Student: The target is a DUF4440 domain-containing protein from Trichococcus ilyis: MILQVYRKYHEYMVEKNTLALSVLLDDAFELVHMTGYAQTKNEWLDQIDAEAMRYYSSAEKDVTVSGRNDTATITGRNLVDARINGYRNTWRLQLEMEFLKRNGIWTIIYATASAY
The starting antibody Fv is: VH: EVQLQQSGPELVQPGASVKISCKTSGYDFTKLDIHWVKQSHGKSLEWIGGIDPESGKASYKQSFKDKATLTVDKSSSTAYMELNSLTSEDSAVYYCATNNFDYWGQGTLVTVSA VL: DILLTQSPAILSVSPGERVSFSCRASQSVLLILHWFQQRINGSPRLLIEYASVLQSGIPSRFSGSGSGTDFTLTINSVESEDIADYYCQQLFDFPPTFGSGTKLEIK

Predicted structure:
């Protein structure tokens, strides 16, 4: 279940489908970038819309799922082809995502990015 | 197989301009950025700039902003770098490379005669 | 710009010796530090990406380690074909930058 949400996160991010992506994300969602900067949900979605962060593909390499009842964590490793700050590169991206289930629906409440 | 073939050596006078070509093959030209790198004699490698071949939009290291101009020709899958107002400090080998720096051209020697 | 300082400038070793190359960054680049080999009259060749990931076709005697600001390239048993200049590169922050280089010589 949450593995599908993780995969849709990457799919919508690549498609620039920020409306669908917004449904996966809690209203208080934050993405902590590799630099340590905590970016709010709306900031991140706006940067995708503006192509300040443009994602071309994301290839899944390793995913670990853990959790109980209504909380879960995914640690996922992907190769992400993205243009950031004016140049395009293949990034070895590790995401640690935290999930919360409410009313039968899983949402992403927090994500931390690092390199692997 | 991805290949980047650069134009041949240039011997030029101070104040002149030179245009170096980087012809690509073995992949979809629009899917990888092209970077340009300078290597002066006995010195390290220095990033000049990069260009998105799909949009034609370029980014430059600040020190090269007024020195180099990057362009592409999609129809020939070729990237170009023009260096203007050449001085002896511009004498170097210039490389093109793909956006992950995993494929490089053979280098183009530019010699600015005194 | 992130400065990468390589030391020493020249390494002179005998065939079969283990050799290590140092690269230090002026600020953390996490794991986004790559190593290149450049033989005389040749183009740079990517050896290692992300500090430790060996590129396809590169001999297993090459390895890399480190994170943050301190990185090491190691050749376990140097061969004559390893005579080259070695460069580190960071792609963590714009603009991309390269290290000062280390020349490997065989005695």
């Amino acid at each position: 279940m949450i593995l599908q949400v993780y995969r849709k996160y990457h799919e919508y991010m690549v498609e620039k489908n920020t409306l669908a992506l917004s449904v996966l994300l809690d209203d208080a969602f934050e993405l902590v970038h590799m630099t340590g900067y905590a970016q709010t949900k709306n900031e991140w979605l706006d940067q995708i819309d503006a192509e300040a962060m443009r994602y071309y593909s994301s290839a899944e390499k390793d995913v670990t799922v853990s959790g109980r009842n209504d909380t879960a964590t995914i640690t996922g490793r992907n190769l992400v082809d993205a243009r950031i700050n004016g140049y395009r590169n293949t990034w070895r991206l590790q995401l640690e995502m935290e999930f919360l289930k409410r009313n039968g629906i899983w949402t992403i409440i927090y994500a931390t990015a690092s390199a692997y | 197989e991805v290949q980047l073939q650069q134009s041949g050596p240039e011997l030029v006078q101070p104040g002149a301009s030179v245009k170096i070509s980087c012809k690509t093959s073995g992949y979809d030209f629009t899917k990888l950025d092209i970077h340009w790198v300078k290597q002066s004699h006995g010195k390290s490698l220095e990033w000049i700039g990069g260009i998105d071949p799909e949009s034609g939009k370029a980014s430059y290291k600040q020190s090269f902003k007024d020195k180099a101009t990057l362009t592409v020709d999609k129809s020939s899958s070729t990237a170009y770098m023009e260096l203007n107002s050449l001085t002896s400090e511009d004498s170097a080998v210039y490389y093109c490379a793909t956006n992950n720096f995993d494929y490089w051209g053979q280098g183009t020697l530019v010699t600015v005669s005194a | 710009d992130i400065l990468l300082t390589q030391s020493p400038a020249i390494l002179s070793v005998s065939p079969g010796e283990r050799v290590s190359f140092s690269c230090r960054a002026s600020q953390s680049v996490l794991l986004i530090l790559h190593w290149f080999q450049q033989r005389i009259n040749g183009s740079p060749r990517l050896l290692i990406e992300y500090a430790s990931v060996l590129q396809s076709g590169i001999p297993s005697r090459f390895s890399g380690s480190g994170s943050g600001t301190d990185f090491t390239l190691t050749i376990n048993s140097v061969e004559s074909e390893d005579i080259a200049d070695y460069y580190c590169q960071q792609l963590f922050d714009f603009p991309p930058t390269f290290g000062s280089g280390t020349k490997l010589e065989i005695k």
Where do they meet?

Tutor: On target strand residues Arg83, Tyr87 through Arg92 and Ala115, and loop residues Met34, Thr35, Gly86 and Tyr116. Numbering is sequential along each chain; H: and L: mark the antibody's heavy and light chains, and unprefixed residues are the target's. Every structure and every gain or loss in binding here is computed, not measured.

Student: L:Phe94, in CDR-L3, rests against Tyr87. Is L:Phe94Leu a predicted improvement or regression over the starting baseline?

Tutor: Neither; it performs on par, so the baseline stays. Leucine also contacts Tyr87, suggesting an aromatic ring is unnecessary.

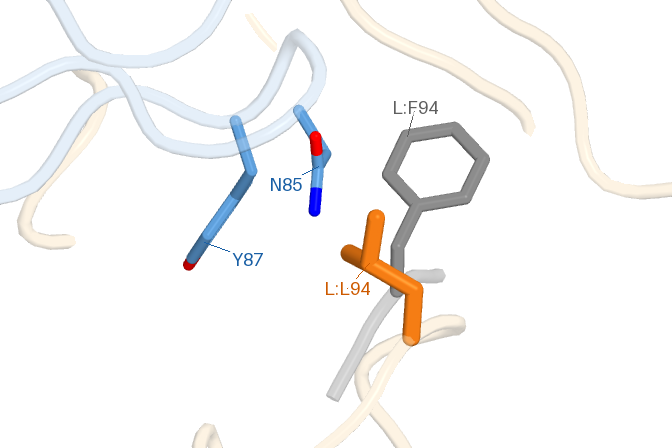
L:Phe94Leu near Asn85 and Tyr87, with the old side chain gray, the new orange and target residues blue. These views use one predicted model apiece and draw its polar contacts as dashes; a bond that most other predictions lack is treated as absent in the text.

Student: Where does H:Leu32Ile/L:Leu91Gly/L:Phe94Leu land? H:Leu32, in CDR-H1, has no stable contact, L:Leu91 grazes Tyr87, Asn89 and Trp91, and L:Phe94 meets Tyr87.

Tutor: Above the baseline in predicted binding, and all three carry forward. L:Gly91 makes a backbone hydrogen bond to Tyr87, L:Leu94 retains its packing and H:Ile32 brushes Arg88, while L:Pro96 loosens from Tyr87. Glycine may let the backbone approach, but its effect isn't isolated.

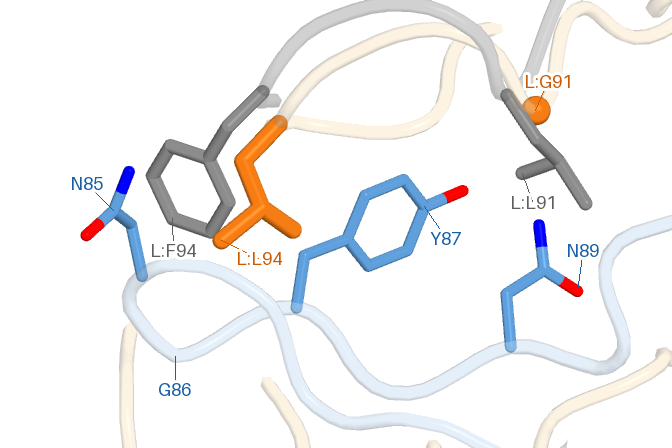
L:Leu91Gly and L:Phe94Leu beside Tyr87 and Asn89.

Student: L:Leu94 now lies against Tyr87. Tell me if L:Leu94Gly compromises predicted binding.

Tutor: Yes, severely. Glycine hardly reaches Tyr87, and the L:Gly91 hydrogen bond disappears. Despite new heavy-chain contacts, the tyrosine seems to need hydrophobic bulk here.

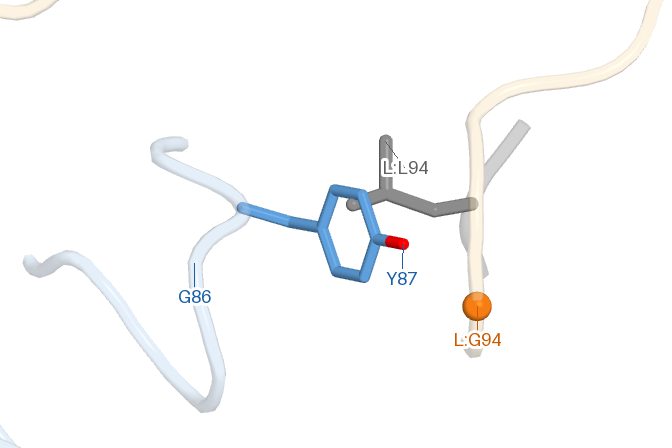
L:Leu94Gly beside Gly86 and Tyr87.

Student: H:Lys31's backbone hydrogen-bonds to Arg88. True or false: H:Lys31Asp would outperform the baseline.

Tutor: False, they tie in the predictions, and lysine stays. The bond survives the charge reversal, presumably because it uses the backbone.

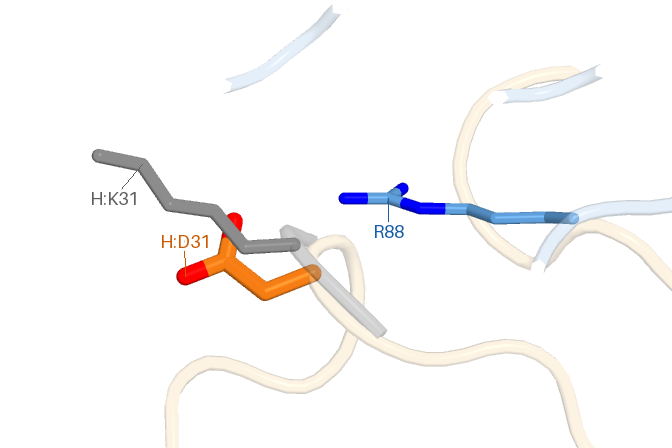
H:Lys31Asp beside Arg88.

Student: H:Ile32 brushes Arg88, H:Asn100 in CDR-H3 hydrogen-bonds to Thr90, and L:Gly91 to Tyr87. Is H:Ile32Asp/H:Asn100Gln/L:Gly91Ile an improvement or a regression?

Tutor: A predicted regression. H:Asp32 still only brushes Arg88, H:Gln100 leans on Thr90, and L:Ile91 on Tyr87 and Asn89. Trading hydrogen bonds for packing may be the cost, though no single substitution can be blamed.

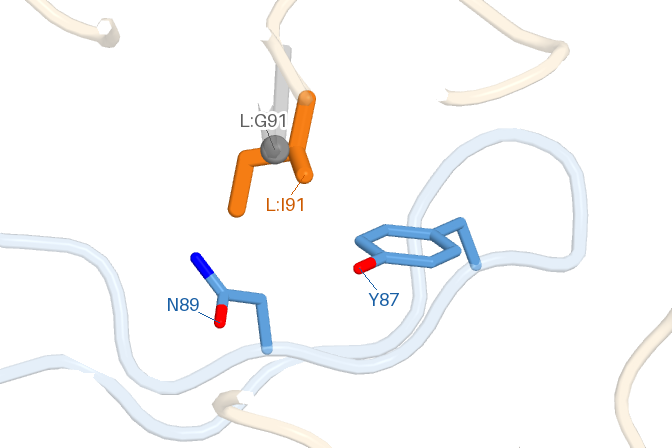
L:Gly91Ile beside Tyr87 and Asn89.

Student: L:Tyr50, in CDR-L2, hydrogen-bonds to Arg92's backbone and sits against Arg92 and Ala115. Where does L:Tyr50Phe land?

Tutor: Far below the baseline, with no reliable complex predicted. Only the hydroxyl is removed, so its bond to the strand probably anchors the ring.

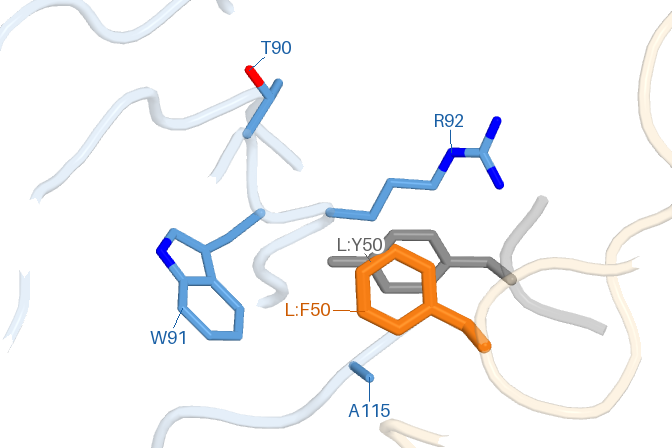
L:Tyr50Phe among Thr90, Trp91, Arg92 and Ala115.

Student: H:Asp33, in CDR-H1, forms a salt bridge with Arg83 and contacts Arg88. Does H:Asp33Gly compromise binding?

Tutor: Yes, heavily, by prediction. Glycine loses the bridge and merely skims Arg88. H:Asp52 picks up Arg88, but hydrogen bonds to Thr90 and Tyr87 go, suggesting the aspartate helps position the wider interface.

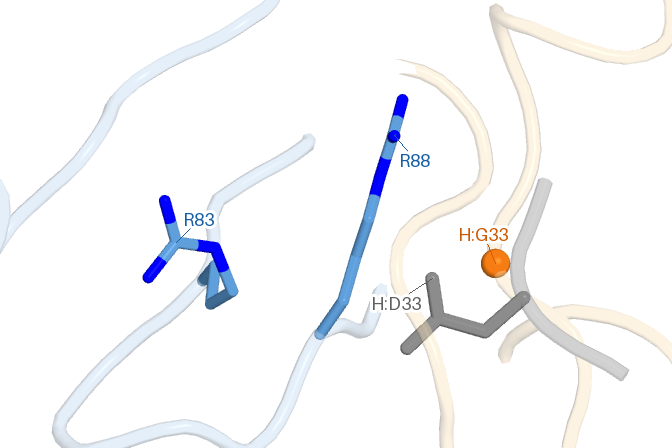
H:Asp33Gly beside Arg83 and Arg88.

Student: True or false: H:Asp33Glu, at that same Arg83 bridge, would outperform the baseline.

Tutor: False, it is expected to underperform badly, and its placement is uncertain. The charge is retained, so the extra methylene probably spoils the fit.

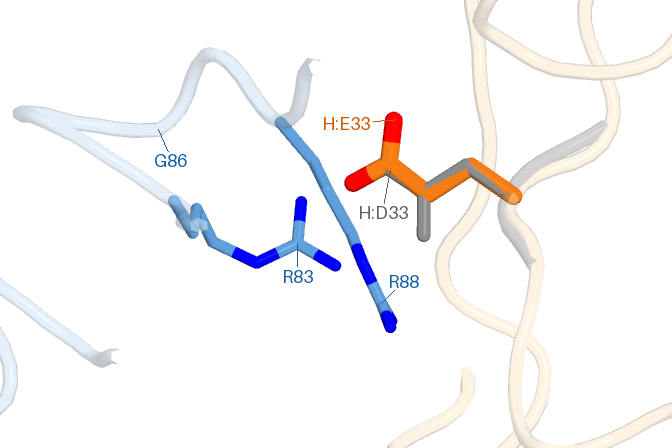
H:Asp33Glu near Arg83 and Arg88, laid onto the baseline's pose.

Student: Is H:Asp33Tyr/L:Gly91Pro/L:Pro96Arg an improvement or a regression? The old residues bridge to Arg83, hydrogen-bond to Tyr87 and graze Tyr87, respectively.

Tutor: A large predicted regression, without a dependable structure. Losing the aspartate could suffice, though proline also constrains the backbone and arginine adds positive charge near an arginine-rich site.

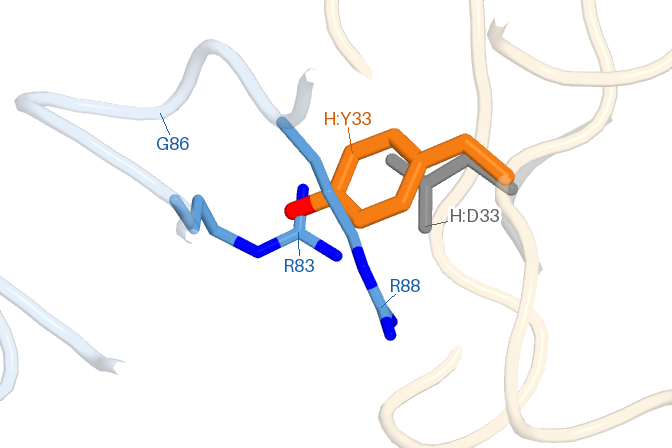
H:Asp33Tyr near Arg83 and Arg88, overlaid on the baseline's pose.

Student: Where does H:Asp33Gly/H:Asn100Gly/L:Leu94Phe land? It alters the contacts with Arg83, Thr90 and Tyr87.

Tutor: Far below in predicted binding, with no settled arrangement. H:Asp33Gly is already damaging alone, so this says little about the other two.

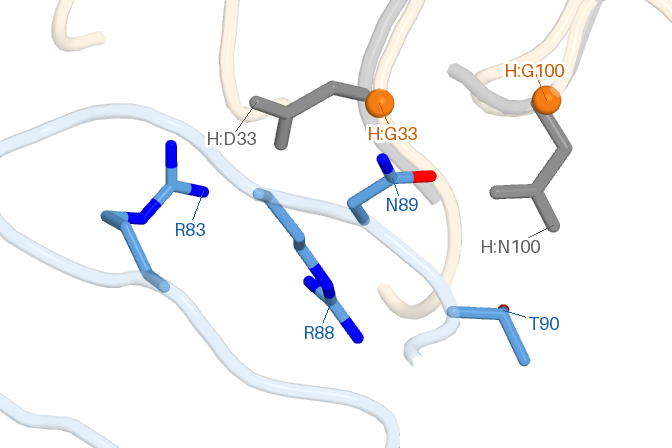
H:Asn100Gly and H:Asp33Gly near Arg83, Arg88 and Thr90, placed on the baseline's pose.

Student: L:Phe92, in CDR-L3, presses on Thr35. Tell me if L:Phe92Leu compromises binding.

Tutor: It doesn't; it strengthens predicted binding and becomes the baseline. Leucine leaves Thr35 and lightly touches Tyr87 and Trp91. Those contacts hardly explain the gain; perhaps a smaller side chain lets the loop settle.

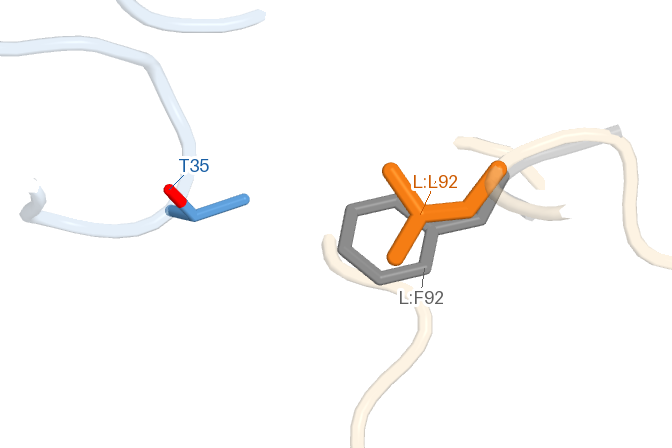
L:Phe92Leu beside Thr35.

Student: True or false: H:Asp33Met, replacing Arg83's partner, would outperform this baseline.

Tutor: False, it is predicted to fall far short, with no trustworthy placement. Methionine is longer and uncharged, so it likely supplies neither the fit nor the bridge.

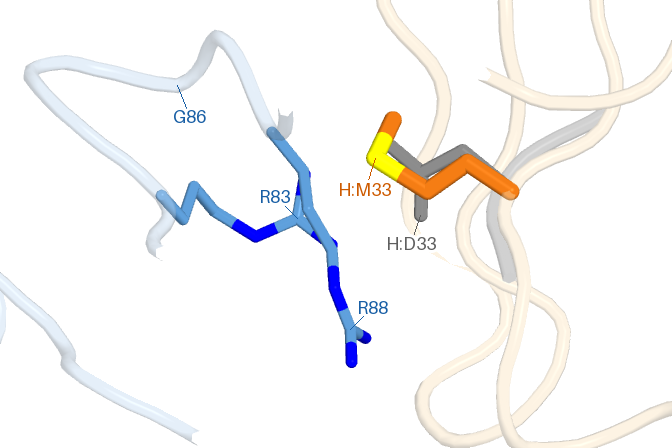
H:Asp33Met near Arg83 and Arg88, superimposed on the baseline's pose.

Student: H:Thr30 skims Arg88, H:Lys31's backbone bonds to it, and L:Leu92 grazes Tyr87 and Trp91. Is H:Thr30Tyr/H:Lys31Glu/L:Leu92Tyr an improvement or a regression?

Tutor: A regression, as modelled. The Arg88 contacts persist, while L:Tyr92 returns to Thr35. That fits a preference for leucine over aromatics at L:92, without isolating it.

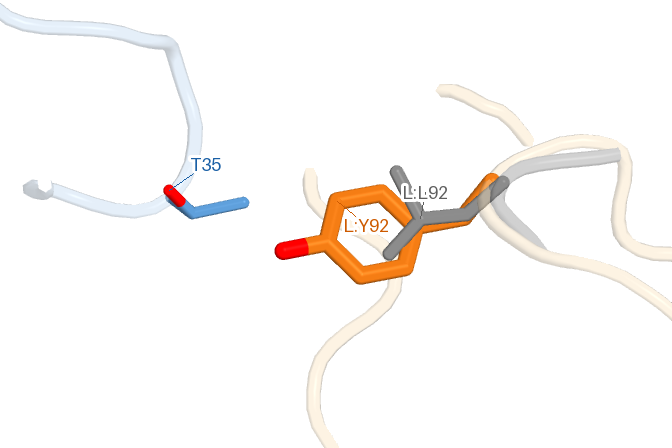
L:Leu92Tyr beside Thr35.

Student: Framework residue L:Glu49 just reaches Arg92. Where does L:Glu49Asp land?

Tutor: On par in predicted binding, so glutamate stays. The shorter aspartate has no lasting target contact, implying that touch contributes little.

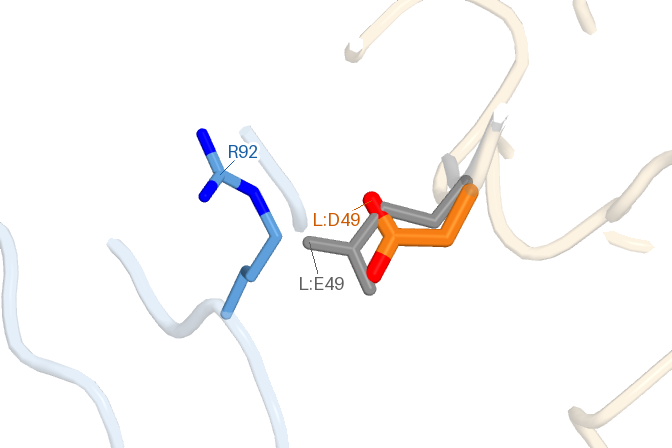
L:Glu49Asp near Arg92.

Student: L:Glu49 grazes Arg92, L:Tyr50 hydrogen-bonds to its backbone, and L:Asp93 brushes Tyr87. Does L:Glu49Tyr/L:Tyr50His/L:Asp93Tyr compromise binding?

Tutor: Yes, predicted binding weakens. L:Tyr49 still grazes Arg92, L:Tyr93 meets Thr35, and L:His50 rests on Trp91 and Arg92 without the hydrogen bond. L:Gly91's bond to Tyr87 and L:Ile32's packing also go. These losses may outweigh new heavy-chain contacts with Tyr87 and Arg88.

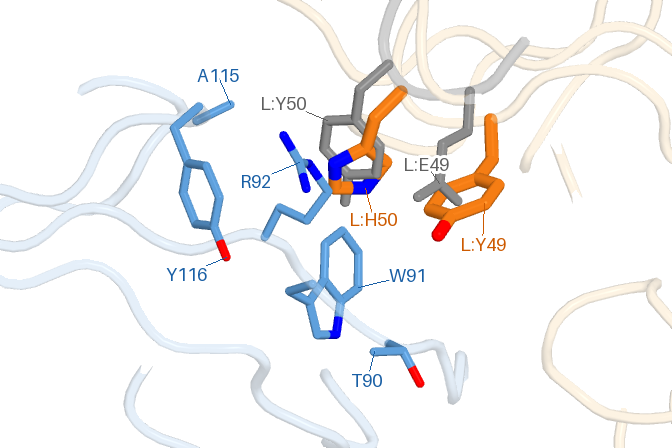
L:Tyr50His and L:Glu49Tyr near Trp91, Arg92 and Ala115.

Student: True or false: L:Leu94Asp, replacing the leucine against Tyr87, would outperform the baseline.

Tutor: False, it would underperform greatly, with no convincing complex predicted. A carboxylate is costly to bury and probably a poor partner for the ring.

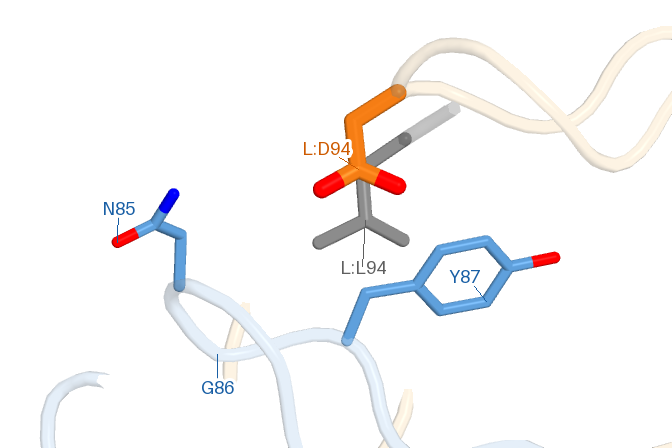
L:Leu94Asp near Asn85 and Tyr87, laid onto the baseline's pose.

Student: Is L:Tyr50Lys/L:Leu92Val/L:Asp93Ile an improvement or a regression? L:Tyr50 holds Arg92 and Ala115, while the other two graze Tyr87.

Tutor: A steep predicted regression, with the binding geometry unresolved. Lysine lacks the ring and hydroxyl and may repel Arg92, although the other substitutions could contribute.

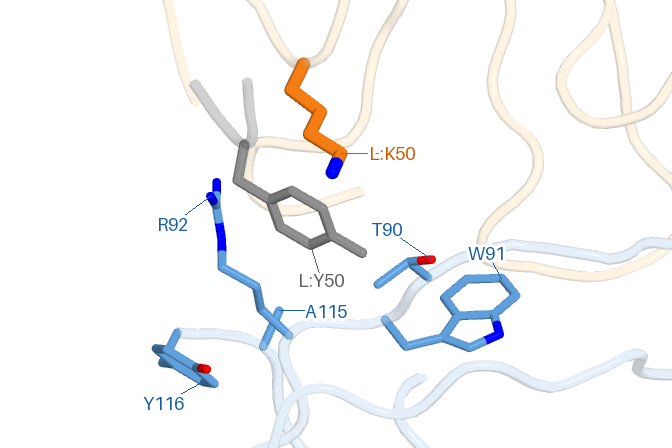
L:Tyr50Lys among Thr90, Trp91, Arg92 and Ala115.

Student: L:Pro96, in CDR-L3, makes only slight contact with Tyr87. Where does L:Pro96Leu land?

Tutor: Above the baseline in predicted binding, and it is kept. Leucine packs against Tyr87, plausibly filling space that proline leaves. L:Tyr50 gains a hydrogen bond to Thr90's backbone, while L:Gly91 loses one to Asn89.

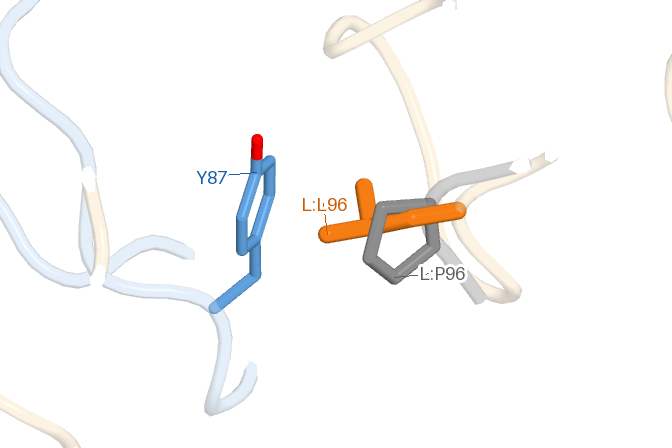
L:Pro96Leu beside Tyr87.

Student: Which design is best overall?

Tutor: The one carrying H:Leu32Ile/L:Leu91Gly/L:Phe92Leu/L:Phe94Leu/L:Pro96Leu. It is predicted to bind far better than the start, with a confidently modelled interface.
Its sequence is: VH: EVQLQQSGPELVQPGASVKISCKTSGYDFTKIDIHWVKQSHGKSLEWIGGIDPESGKASYKQSFKDKATLTVDKSSSTAYMELNSLTSEDSAVYYCATNNFDYWGQGTLVTVSA VL: DILLTQSPAILSVSPGERVSFSCRASQSVLLILHWFQQRINGSPRLLIEYASVLQSGIPSRFSGSGSGTDFTLTINSVESEDIADYYCQQGLDLPLTFGSGTKLEIK

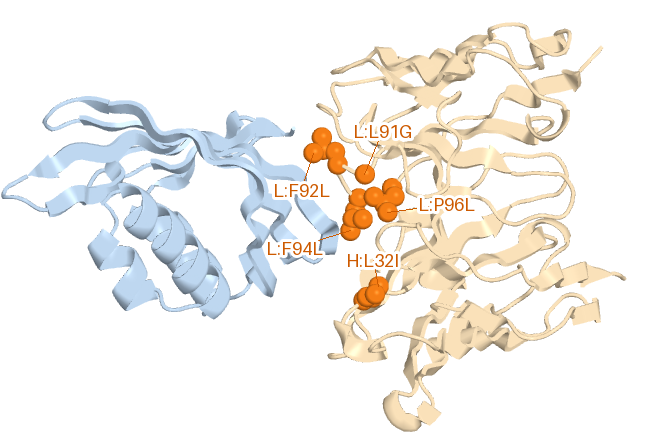
The final complex, target pale blue and binder pale orange, with side chains that differ from the start as orange spheres.

Student: So what does this target want?

Tutor: The predictions favor a short acidic side chain at H:33, pairing with Arg83 alongside H:Asp52, and tyrosine at L:50, hydrogen-bonding to the backbone of Thr90 and Arg92. Around Tyr87 they favor hydrophobic bulk, with leucine at L:94 and L:96, leucine over phenylalanine at L:92, and, less certainly, glycine at L:91 for its backbone bond. L:Leu30, L:Leu31 and L:Ile32 add nonpolar packing on Met34, Trp91, Ala115 and Tyr116, though they are never varied. H:31 and L:49 tolerate aspartate without gain. The predictions argue against replacing H:Asp33, even with glutamate, removing L:Tyr50's hydroxyl, or putting glycine or aspartate at L:94.